# Designing a minibinder for a bacterial histidine kinase

The target is a histidine kinase from Gammaproteobacteria, or possibly one domain of it.

Target sequence: MSVGEICNQEVVVIDRKASVYEAARMMRNHHVGSLVVVDQSSTTPMKPVGIVTDRDLVVEIMAKEVPEEVLTTGDLIAPELLTARESDGIWETIMRMRAMGVRRLPVVNTGGNLSGMLTMDDLLKFLADEFSDIVRLIRREQIRERDLRPPA

Starting minibinder: QRFEELFPAELEGLSSAEVIERILAYFDRRYGQSSELAELIRQFASQMPGLDPRDIFRVFARFDRRFEALQELERQ

The two are predicted to dock like this:
Amino acid sequence: MSVGEICNQEVVVIDRKASVYEAARMMRNHHVGSLVVVDQSSTTPMKPVGIVTDRDLVVEIMAKEVPEEVLTTGDLIAPELLTARESDGIWETIMRMRAMGVRRLPVVNTGGNLSGMLTMDDLLKFLADEFSDIVRLIRREQIRERDLRPPA
Amino acid sequence: QRFEELFPAELEGLSSAEVIERILAYFDRRYGQSSELAELIRQFASQMPGLDPRDIFRVFARFDRRFEALQELERQ
């Protein structure tokens, strides 16, 4: 089981040169609180370069003394973005997220292009599914043993 | 006290319900009662009735380190 298999592939992206108004519209239209920022003018146009949230927009618009029409998503993102590869192991990735203090992590394919997002909700769902599968297996074994044994 | 220290000998003679109660008490002490992880652990315990007490213990023991890692992530 890998990061690529459990990550959420429904990720909304926006270009780093897009205005903060465009970012807000994308969030509204797609009913999301965050966008993955890409640099579409680069040689790897779907490579994630940042994450912008609705909170970032509110704080930056309210606190900035520059007109909002000149602010881009690129102006709001941190200079470094942590990512995971699709082939990464889930537990190694959890340890890295913990060490770096992040609760969400963009996922990239072998070409470096965005393929998904790994969040706490995805990790909890994975654990729930794994647990349920193990319980189901144990119940099937318990039923089989009962069917093969004579009544006491 | 680590989860593995609830070895099967300490579980001797307990019903499945009693083992579940002890497991929940252990994890409540370790992680508290109000986190997303605590809710997941209660959801897991709700799937256990009817299983052999030793199987219940072994499943939770298998997931103990995973719970710890997720709790540390949740606190961030």

All structures and binding effects here are computed, and none has been checked by experiment.

## Trial 1

With the starting design as the reference, what does L70E/L73I do?

Result: The pair is predicted to be severely damaging. In the reference, both leucines project from binder helix 3, Leu70 against the target's Met120, Leu123 and Leu127, and Leu73 against its Met97, Arg98 and Met120. The variant cannot be placed reliably, so its contacts are unknown. Burying a glutamate among nonpolar side chains is a likely cost, although isoleucine's different branching may also matter.

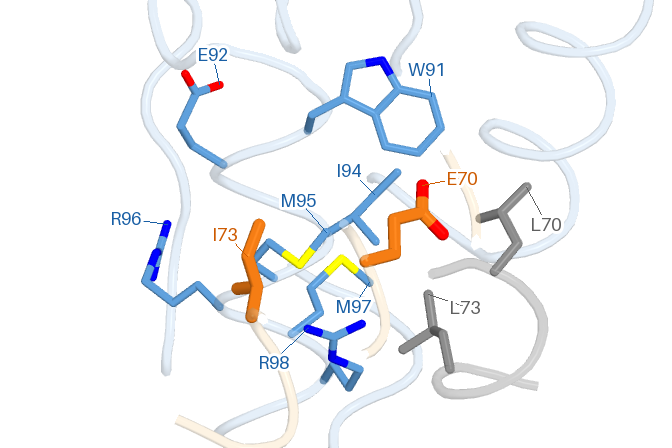
L70E/L73I overlaid on the reference pose, with old side chains gray, new ones orange and target residues, including Ile94, Met97 and Arg98, blue. Dashes in these pictures mark polar contacts in a single prediction; the text follows the consensus of the predictions, so the two can differ.

## Trial 2

How does the binder respond to F44I/R66M?

Result: These mutations are expected to hurt badly. Binder Phe44, on helix 2, lies against target Leu127, Ala128 and Phe131. Binder Arg66, on helix 3, rests on target Trp91 and Leu127 and forms a salt bridge with Glu130. Methionine cannot make that bridge, and isoleucine is shorter than phenylalanine. Either could be responsible, and no dependable model of the complex emerges.

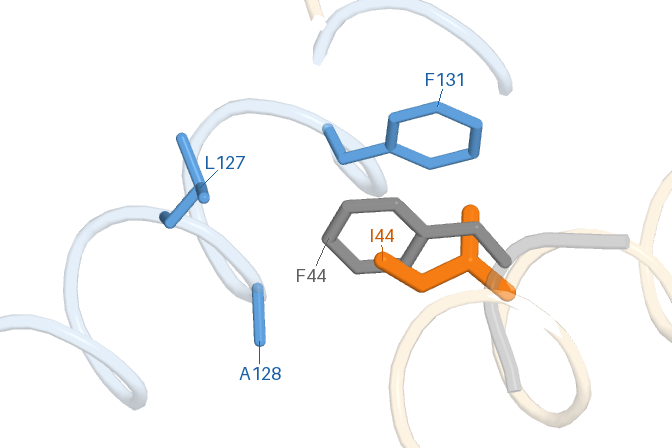
F44I overlaid on the reference pose, beside target Leu127, Ala128 and Phe131.

## Trial 3

What would you expect from F44Y/D55S/L70A?

Result: The combination is predicted to be very damaging, leaving the binder's placement uncertain. Tyrosine adds a hydroxyl near the target's nonpolar Leu127, Ala128 and Phe131. Serine shortens binder Asp55, which meets target Ile138 from helix 3, and alanine removes most of binder Leu70. A cavity over target Leu123 and Leu127 is plausible, but the three effects cannot be separated.

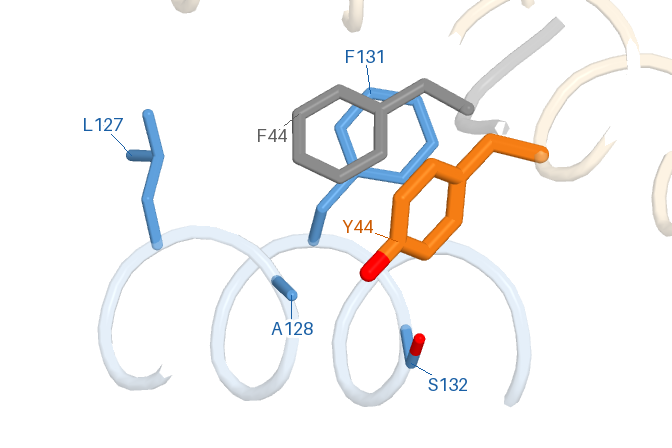
F44Y superimposed on the reference pose, near target Leu127, Ala128, Phe131 and Ser132.

## Trial 4

Where does Q47L/E74S take the design?

Result: It is expected to hurt greatly. Binder Gln47, on helix 2, touches target Phe131, hydrogen-bonds to Ser132 and makes a backbone hydrogen bond with Arg139. Binder Glu74, on helix 3, leans on target Met120. Leucine's side chain cannot hydrogen-bond and serine has little reach, so both ends of the interface may suffer, though the variant's own contacts are unresolved.

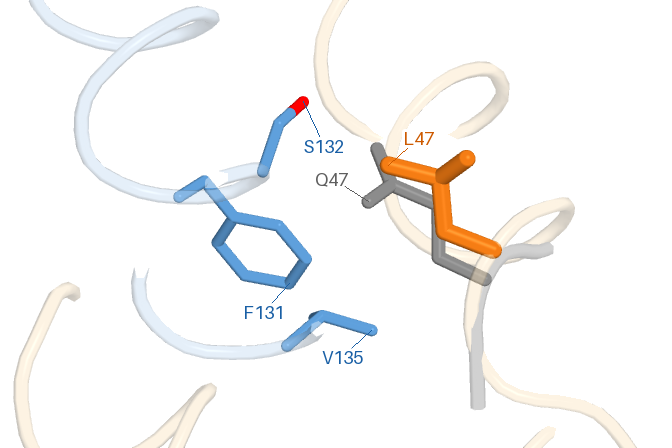
Q47L with target Phe131, Ser132 and Val135.

## Trial 5

What follows from F60D/E72R/E74A?

Result: This set is predicted to be highly damaging, with no trustworthy bound arrangement. On binder helix 3, Phe60 normally meets target Phe131, Glu72 pairs with target Arg98, and Glu74 touches target Met120. The mutations put a charge beside an aromatic ring, set arginine against arginine and trim a contacting side chain. Any of these could contribute.

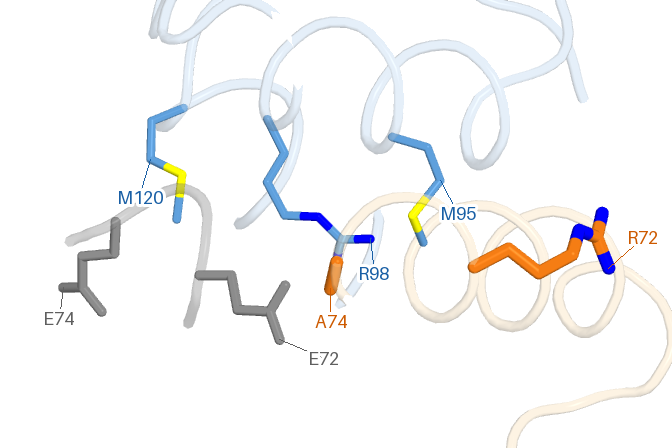
E72R/E74A overlaid on the reference pose, near target Met95, Arg98 and Met120.

## Trial 6

What happens with A69I alone?

Result: It is expected to help, and the variant becomes the reference. Binder Ala69, on helix 3, only grazes target Ile94, Met95 and Arg98. Isoleucine also reaches Trp91, though all its contacts remain light. A larger nonpolar group probably suits this mostly hydrophobic patch, but the contacts explain the gain only partly. Binder Arg65 also ends up near the similarly charged target Arg98.

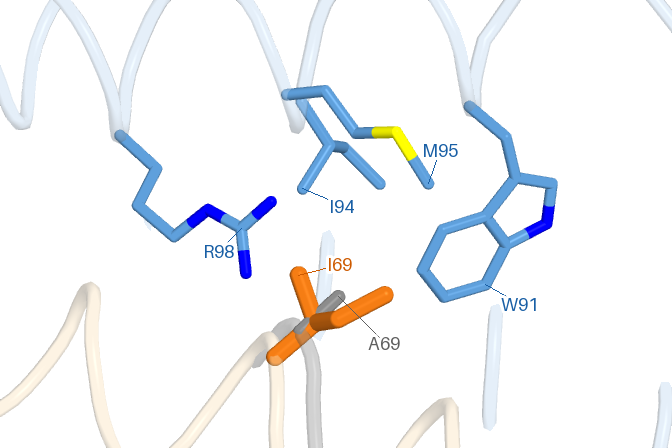
A69I among target Trp91, Ile94, Met95 and Arg98.

## Trial 7

How does F44L/F67Y/E74W compare with this reference?

Result: It is predicted to be damaging and is not kept. Binder Leu44 retains target Phe131 but exchanges Leu127 and Ala128 for Ser132. On binder helix 3, Tyr67 adds target Leu124 to its contact with Leu127, and Trp74 settles against target Met120. Among other shifts, binder Met48 and Phe60 both lose target Phe131, while binder Arg62 and Arg66 gain it. The added contacts may not repay this disturbed hydrophobic packing.

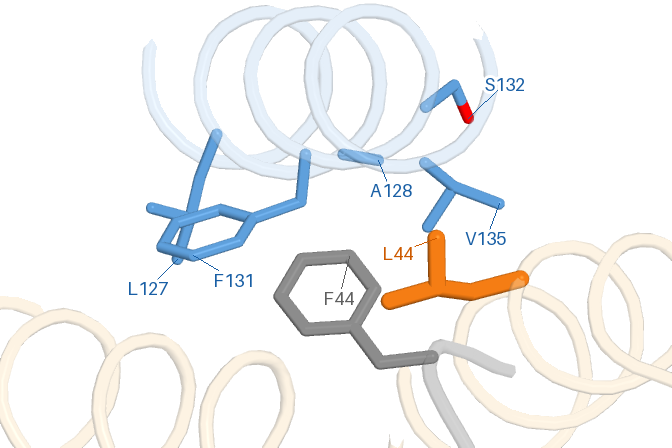
F44L with target Leu127, Ala128, Phe131 and Ser132.

## Trial 8

Which way does R65T move the prediction?

Result: The mutation is predicted to be tolerated, with no clear change, so the reference stays. Binder Arg65, on helix 3, sits near target Arg98, whereas threonine makes no lasting target contact. Since removing the like charge brings no evident benefit, any repulsion there is probably weak.

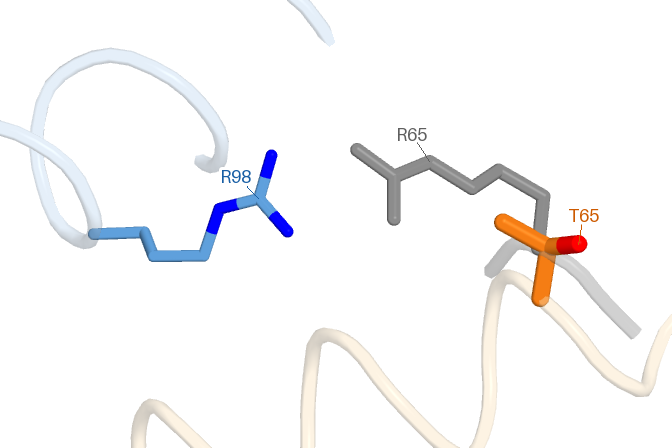
R65T near target Arg98.

## Trial 9

What is the effect of F63L/E72D/L73M?

Result: Together these helix 3 mutations are expected to hurt. Binder Phe63 spans target Leu127, Glu130, Phe131 and Ile134, while leucine reaches only Leu127 and Phe131. Binder Asp72 preserves the salt bridge to target Arg98, and Met73 adds target Arg98 and Leu123, but binder Leu70 loses target Leu127. Losing the broad aromatic ring is a reasonable suspect, although it is not tested alone.

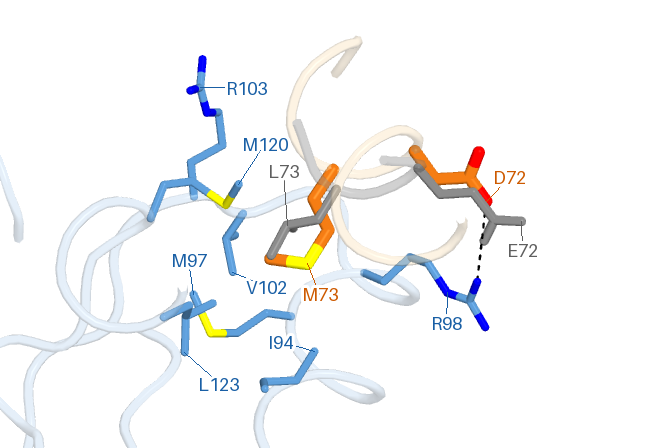
E72D/L73M beside target Met97, Arg98, Met120 and Leu123.

## Trial 10

What does the charge reversal R62D bring?

Result: It is predicted to be strongly damaging. Binder Arg62, on helix 3, lies along target Ile134, whereas aspartate holds no stable contact. Binder Leu40 and Phe44 also lose target Leu127. Arginine's long hydrocarbon stem probably supplies packing that aspartate cannot, and the negative charge may add to the cost.

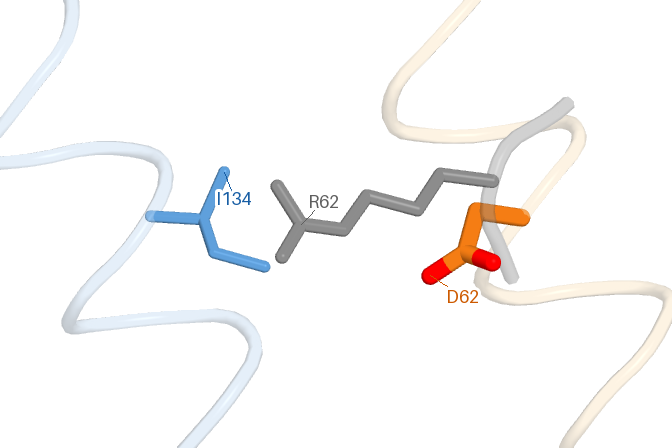
R62D beside target Ile134.

## Trial 11

How does D55Q/L70N fare?

Result: The pair is expected to hurt severely, and the binder finds no convincing position. Glutamine lengthens the binder side chain next to target Ile138. Asparagine puts a polar amide where binder Leu70 meets target Met120, Leu123 and Leu127. Charged, small and polar replacements of Leu70 all accompany large losses, suggesting a need for hydrophobic bulk, though each comes with other mutations.

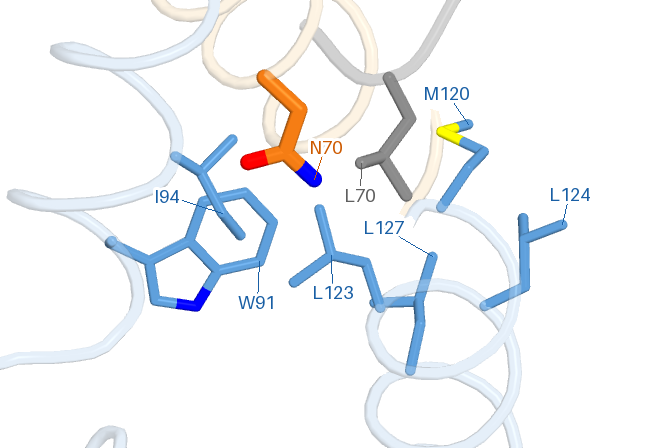
L70N overlaid on the reference pose, among target Ile94, Met120, Leu123 and Leu127.

## Trial 12

What would you predict for F44L/E74D?

Result: It is predicted to be advantageous, and both mutations join A69I in the reference. Binder Glu74 only brushes target Arg103 and Met120, but aspartate makes a salt bridge and a backbone hydrogen bond with Arg103 and rests against Met120. Binder Leu44 keeps target Ala128 and Phe131 while giving up Leu127, and binder Leu70 gains target Ile94. The new charge pair is an appealing explanation, but neither mutation is isolated. F44L also appears in trial 7, so its companions seem to matter.

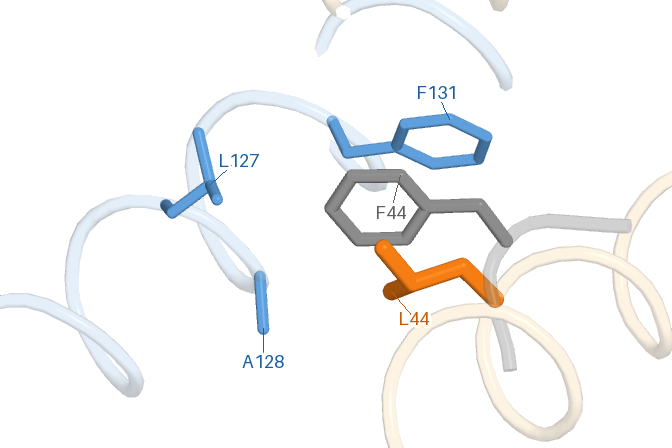
F44L against target Leu127, Ala128 and Phe131.

## Trial 13

What comes of D52R, in the binder loop before helix 3?

Result: It is expected to make little difference and is not carried forward. Binder Asp52 skims target Gln142, while arginine forms a salt bridge with target Glu145. Charge pairs at the rim of an interface compete with water, which may be why this one adds so little.

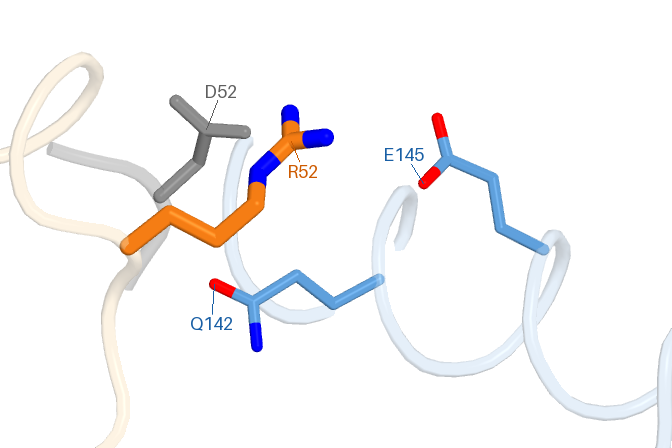
D52R with target Gln142 and Glu145.

## Trial 14

How does the isomer swap I69L turn out?

Result: Leucine is predicted to be tolerated, without a clear gain, so isoleucine stays. In the current reference, binder Ile69 sits against target Trp91, Met95 and Arg98, and leucine keeps only Met95. Given the earlier gain over alanine, nonpolar bulk may count for more here than the exact contacts.

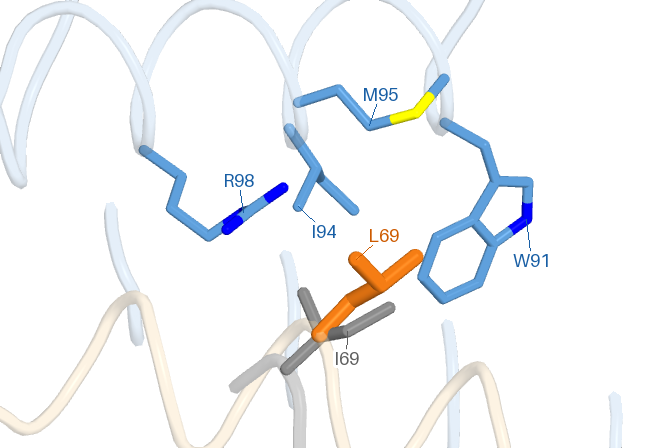
I69L among target Trp91, Ile94, Met95 and Arg98.

## Trial 15

What does Q47K/R62N do to predicted binding?

Result: It is expected to hurt a great deal. Binder Lys47 still touches target Ser132 and keeps the backbone bond with Arg139, but the hydrogen bond to Ser132 disappears. Binder Asn62 meets target Phe131 instead of Ile134, and binder Met48 and Phe60 lose their hold on Phe131. This echoes trials 4 and 10, suggesting that the original side chains fit well, without showing which matters more.

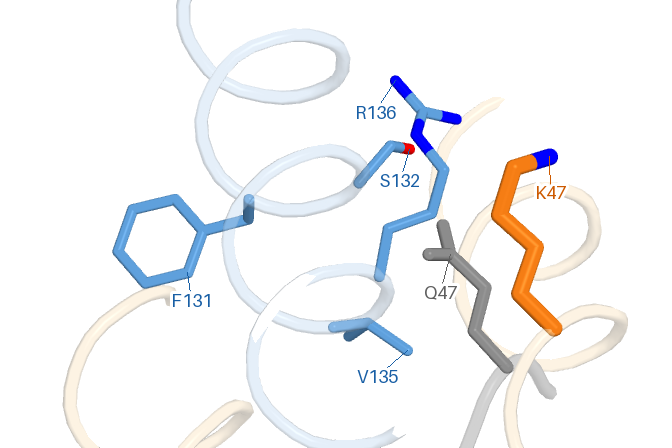
Q47K near target Phe131, Ser132, Val135 and Arg136.

## Trial 16

What happens when D55G removes a side chain?

Result: The mutation is predicted to be roughly neutral, and the reference is unchanged. Glycine keeps only a faint contact with target Ile138. Meanwhile, binder Asp52 gains a backbone hydrogen bond with target Gln142, and binder Arg58 pairs with target Glu141. These gains may offset the loss, or the Asp55 side chain may simply contribute little.

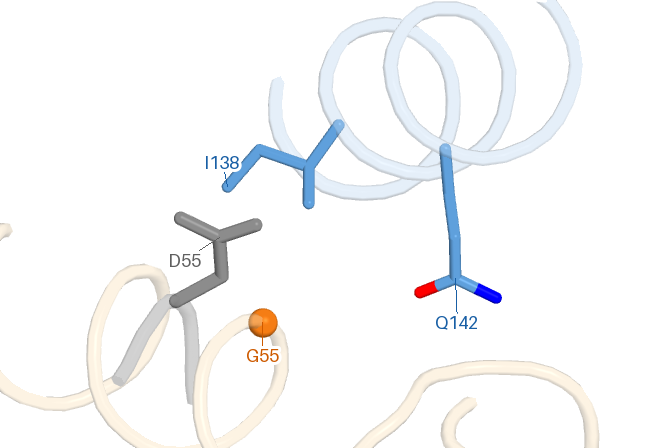
D55G beside target Ile138 and Gln142.

## Trial 17

How does the design take F60H, which exchanges one ring for another?

Result: The swap is predicted to be severely damaging, and the complex can no longer be modelled with confidence. In the reference, binder Phe60 contacts target Phe131. Histidine is smaller and more polar, so this result, like that for the aspartate in trial 5, suggests a need for a hydrophobic side chain. The binder's own core could also be affected.

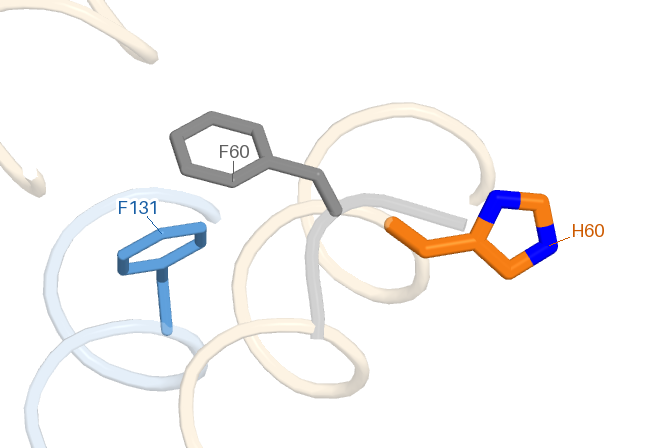
F60H superimposed on the reference pose, next to target Phe131.

## Trial 18

What should we expect of M48D?

Result: It is expected to hurt sharply, leaving no reliable binding geometry. Binder Met48 reaches from the loop after helix 2 to cover target Phe131 and Val135. A flexible, nonpolar methionine suits that surface, whereas a short, charged aspartate would probably have to shed water without finding a partner.

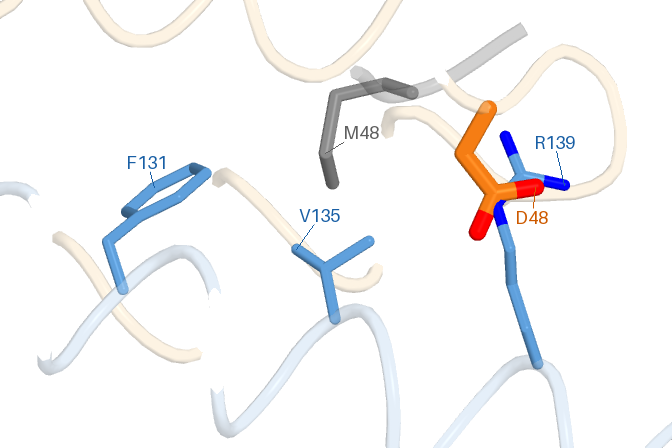
M48D overlaid on the reference pose, near target Phe131, Val135 and Arg139.

## Trial 19

Where does E36R/P49E/R66K leave the design?

Result: The combination is predicted to be advantageous and becomes the reference. Binder Glu36, on helix 2, has no persistent target contact, while arginine forms a salt bridge with target Asp121 despite lying near target Arg103. In the binder loop, Glu49 keeps proline's backbone hydrogen bond with target Arg139. Binder Lys66 preserves the contacts with target Trp91 and Leu127 and the bridge to Glu130. The new charge pair may drive the gain, but no variant tests it alone.

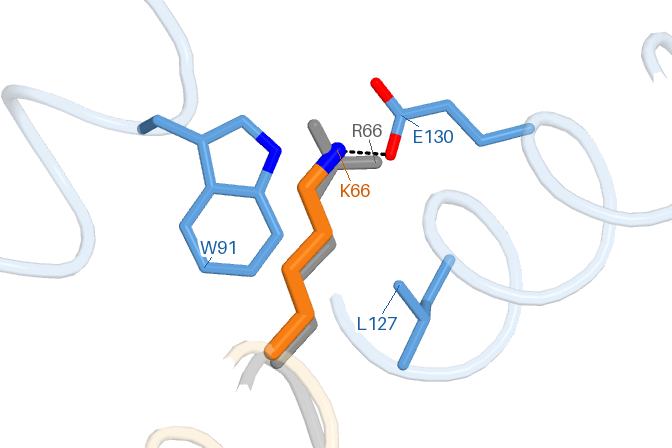
R66K with target Trp91, Leu127 and Glu130.

## What this target wants

The best design carries E36R/F44L/P49E/R66K/A69I/E74D and is predicted to bind far better than the start.

Final minibinder: QRFEELFPAELEGLSSAEVIERILAYFDRRYGQSSRLAELIRQLASQMEGLDPRDIFRVFARFDRKFEILQELDRQ

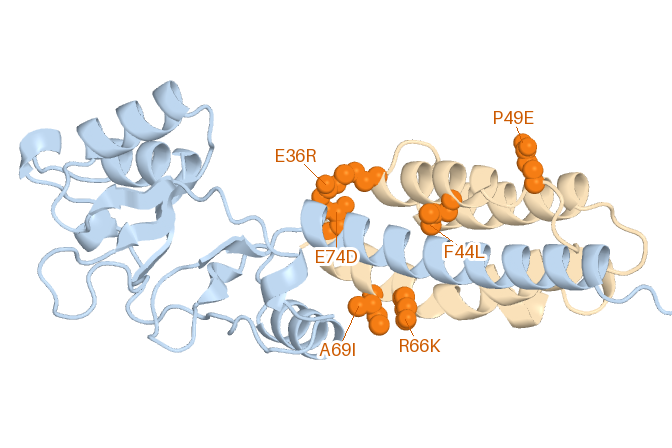
The whole final complex, with the target pale blue, the binder pale orange and side chains that differ from the start as orange spheres.

The predictions favor a continuous hydrophobic face. Binder Met48, Phe60 and Phe63 gather around target Phe131, joined by position 44, where leucine can serve. Further along, binder Leu70 and Leu73 cover the patch formed by target Ile94, Met97, Met120, Leu123 and Leu127. Binder position 69, near target Met95, does better with isoleucine than alanine, and leucine serves about equally. The evidence is most direct for positions 48, 60 and 69, and for the long binder Arg62 over target Ile134, because each is mutated alone.

Around that face, the predictions favor matched polar partners, though this evidence comes from combined mutations. The best design sets arginine at 36 against target Asp121, a long positive side chain at 66 against target Glu130, an acid at 72 against target Arg98, aspartate at 74 against target Arg103, and glutamine at 47 against target Ser132. Binder positions 52, 55 and 65 appear more forgiving.

The predictions argue against putting charged or polar groups into the hydrophobic face, shortening binder Arg62, or shrinking Phe63 or Leu70. They also give no reason to assume that an extra contact or salt bridge will help, especially if the packing around target Phe131 is disturbed along the way.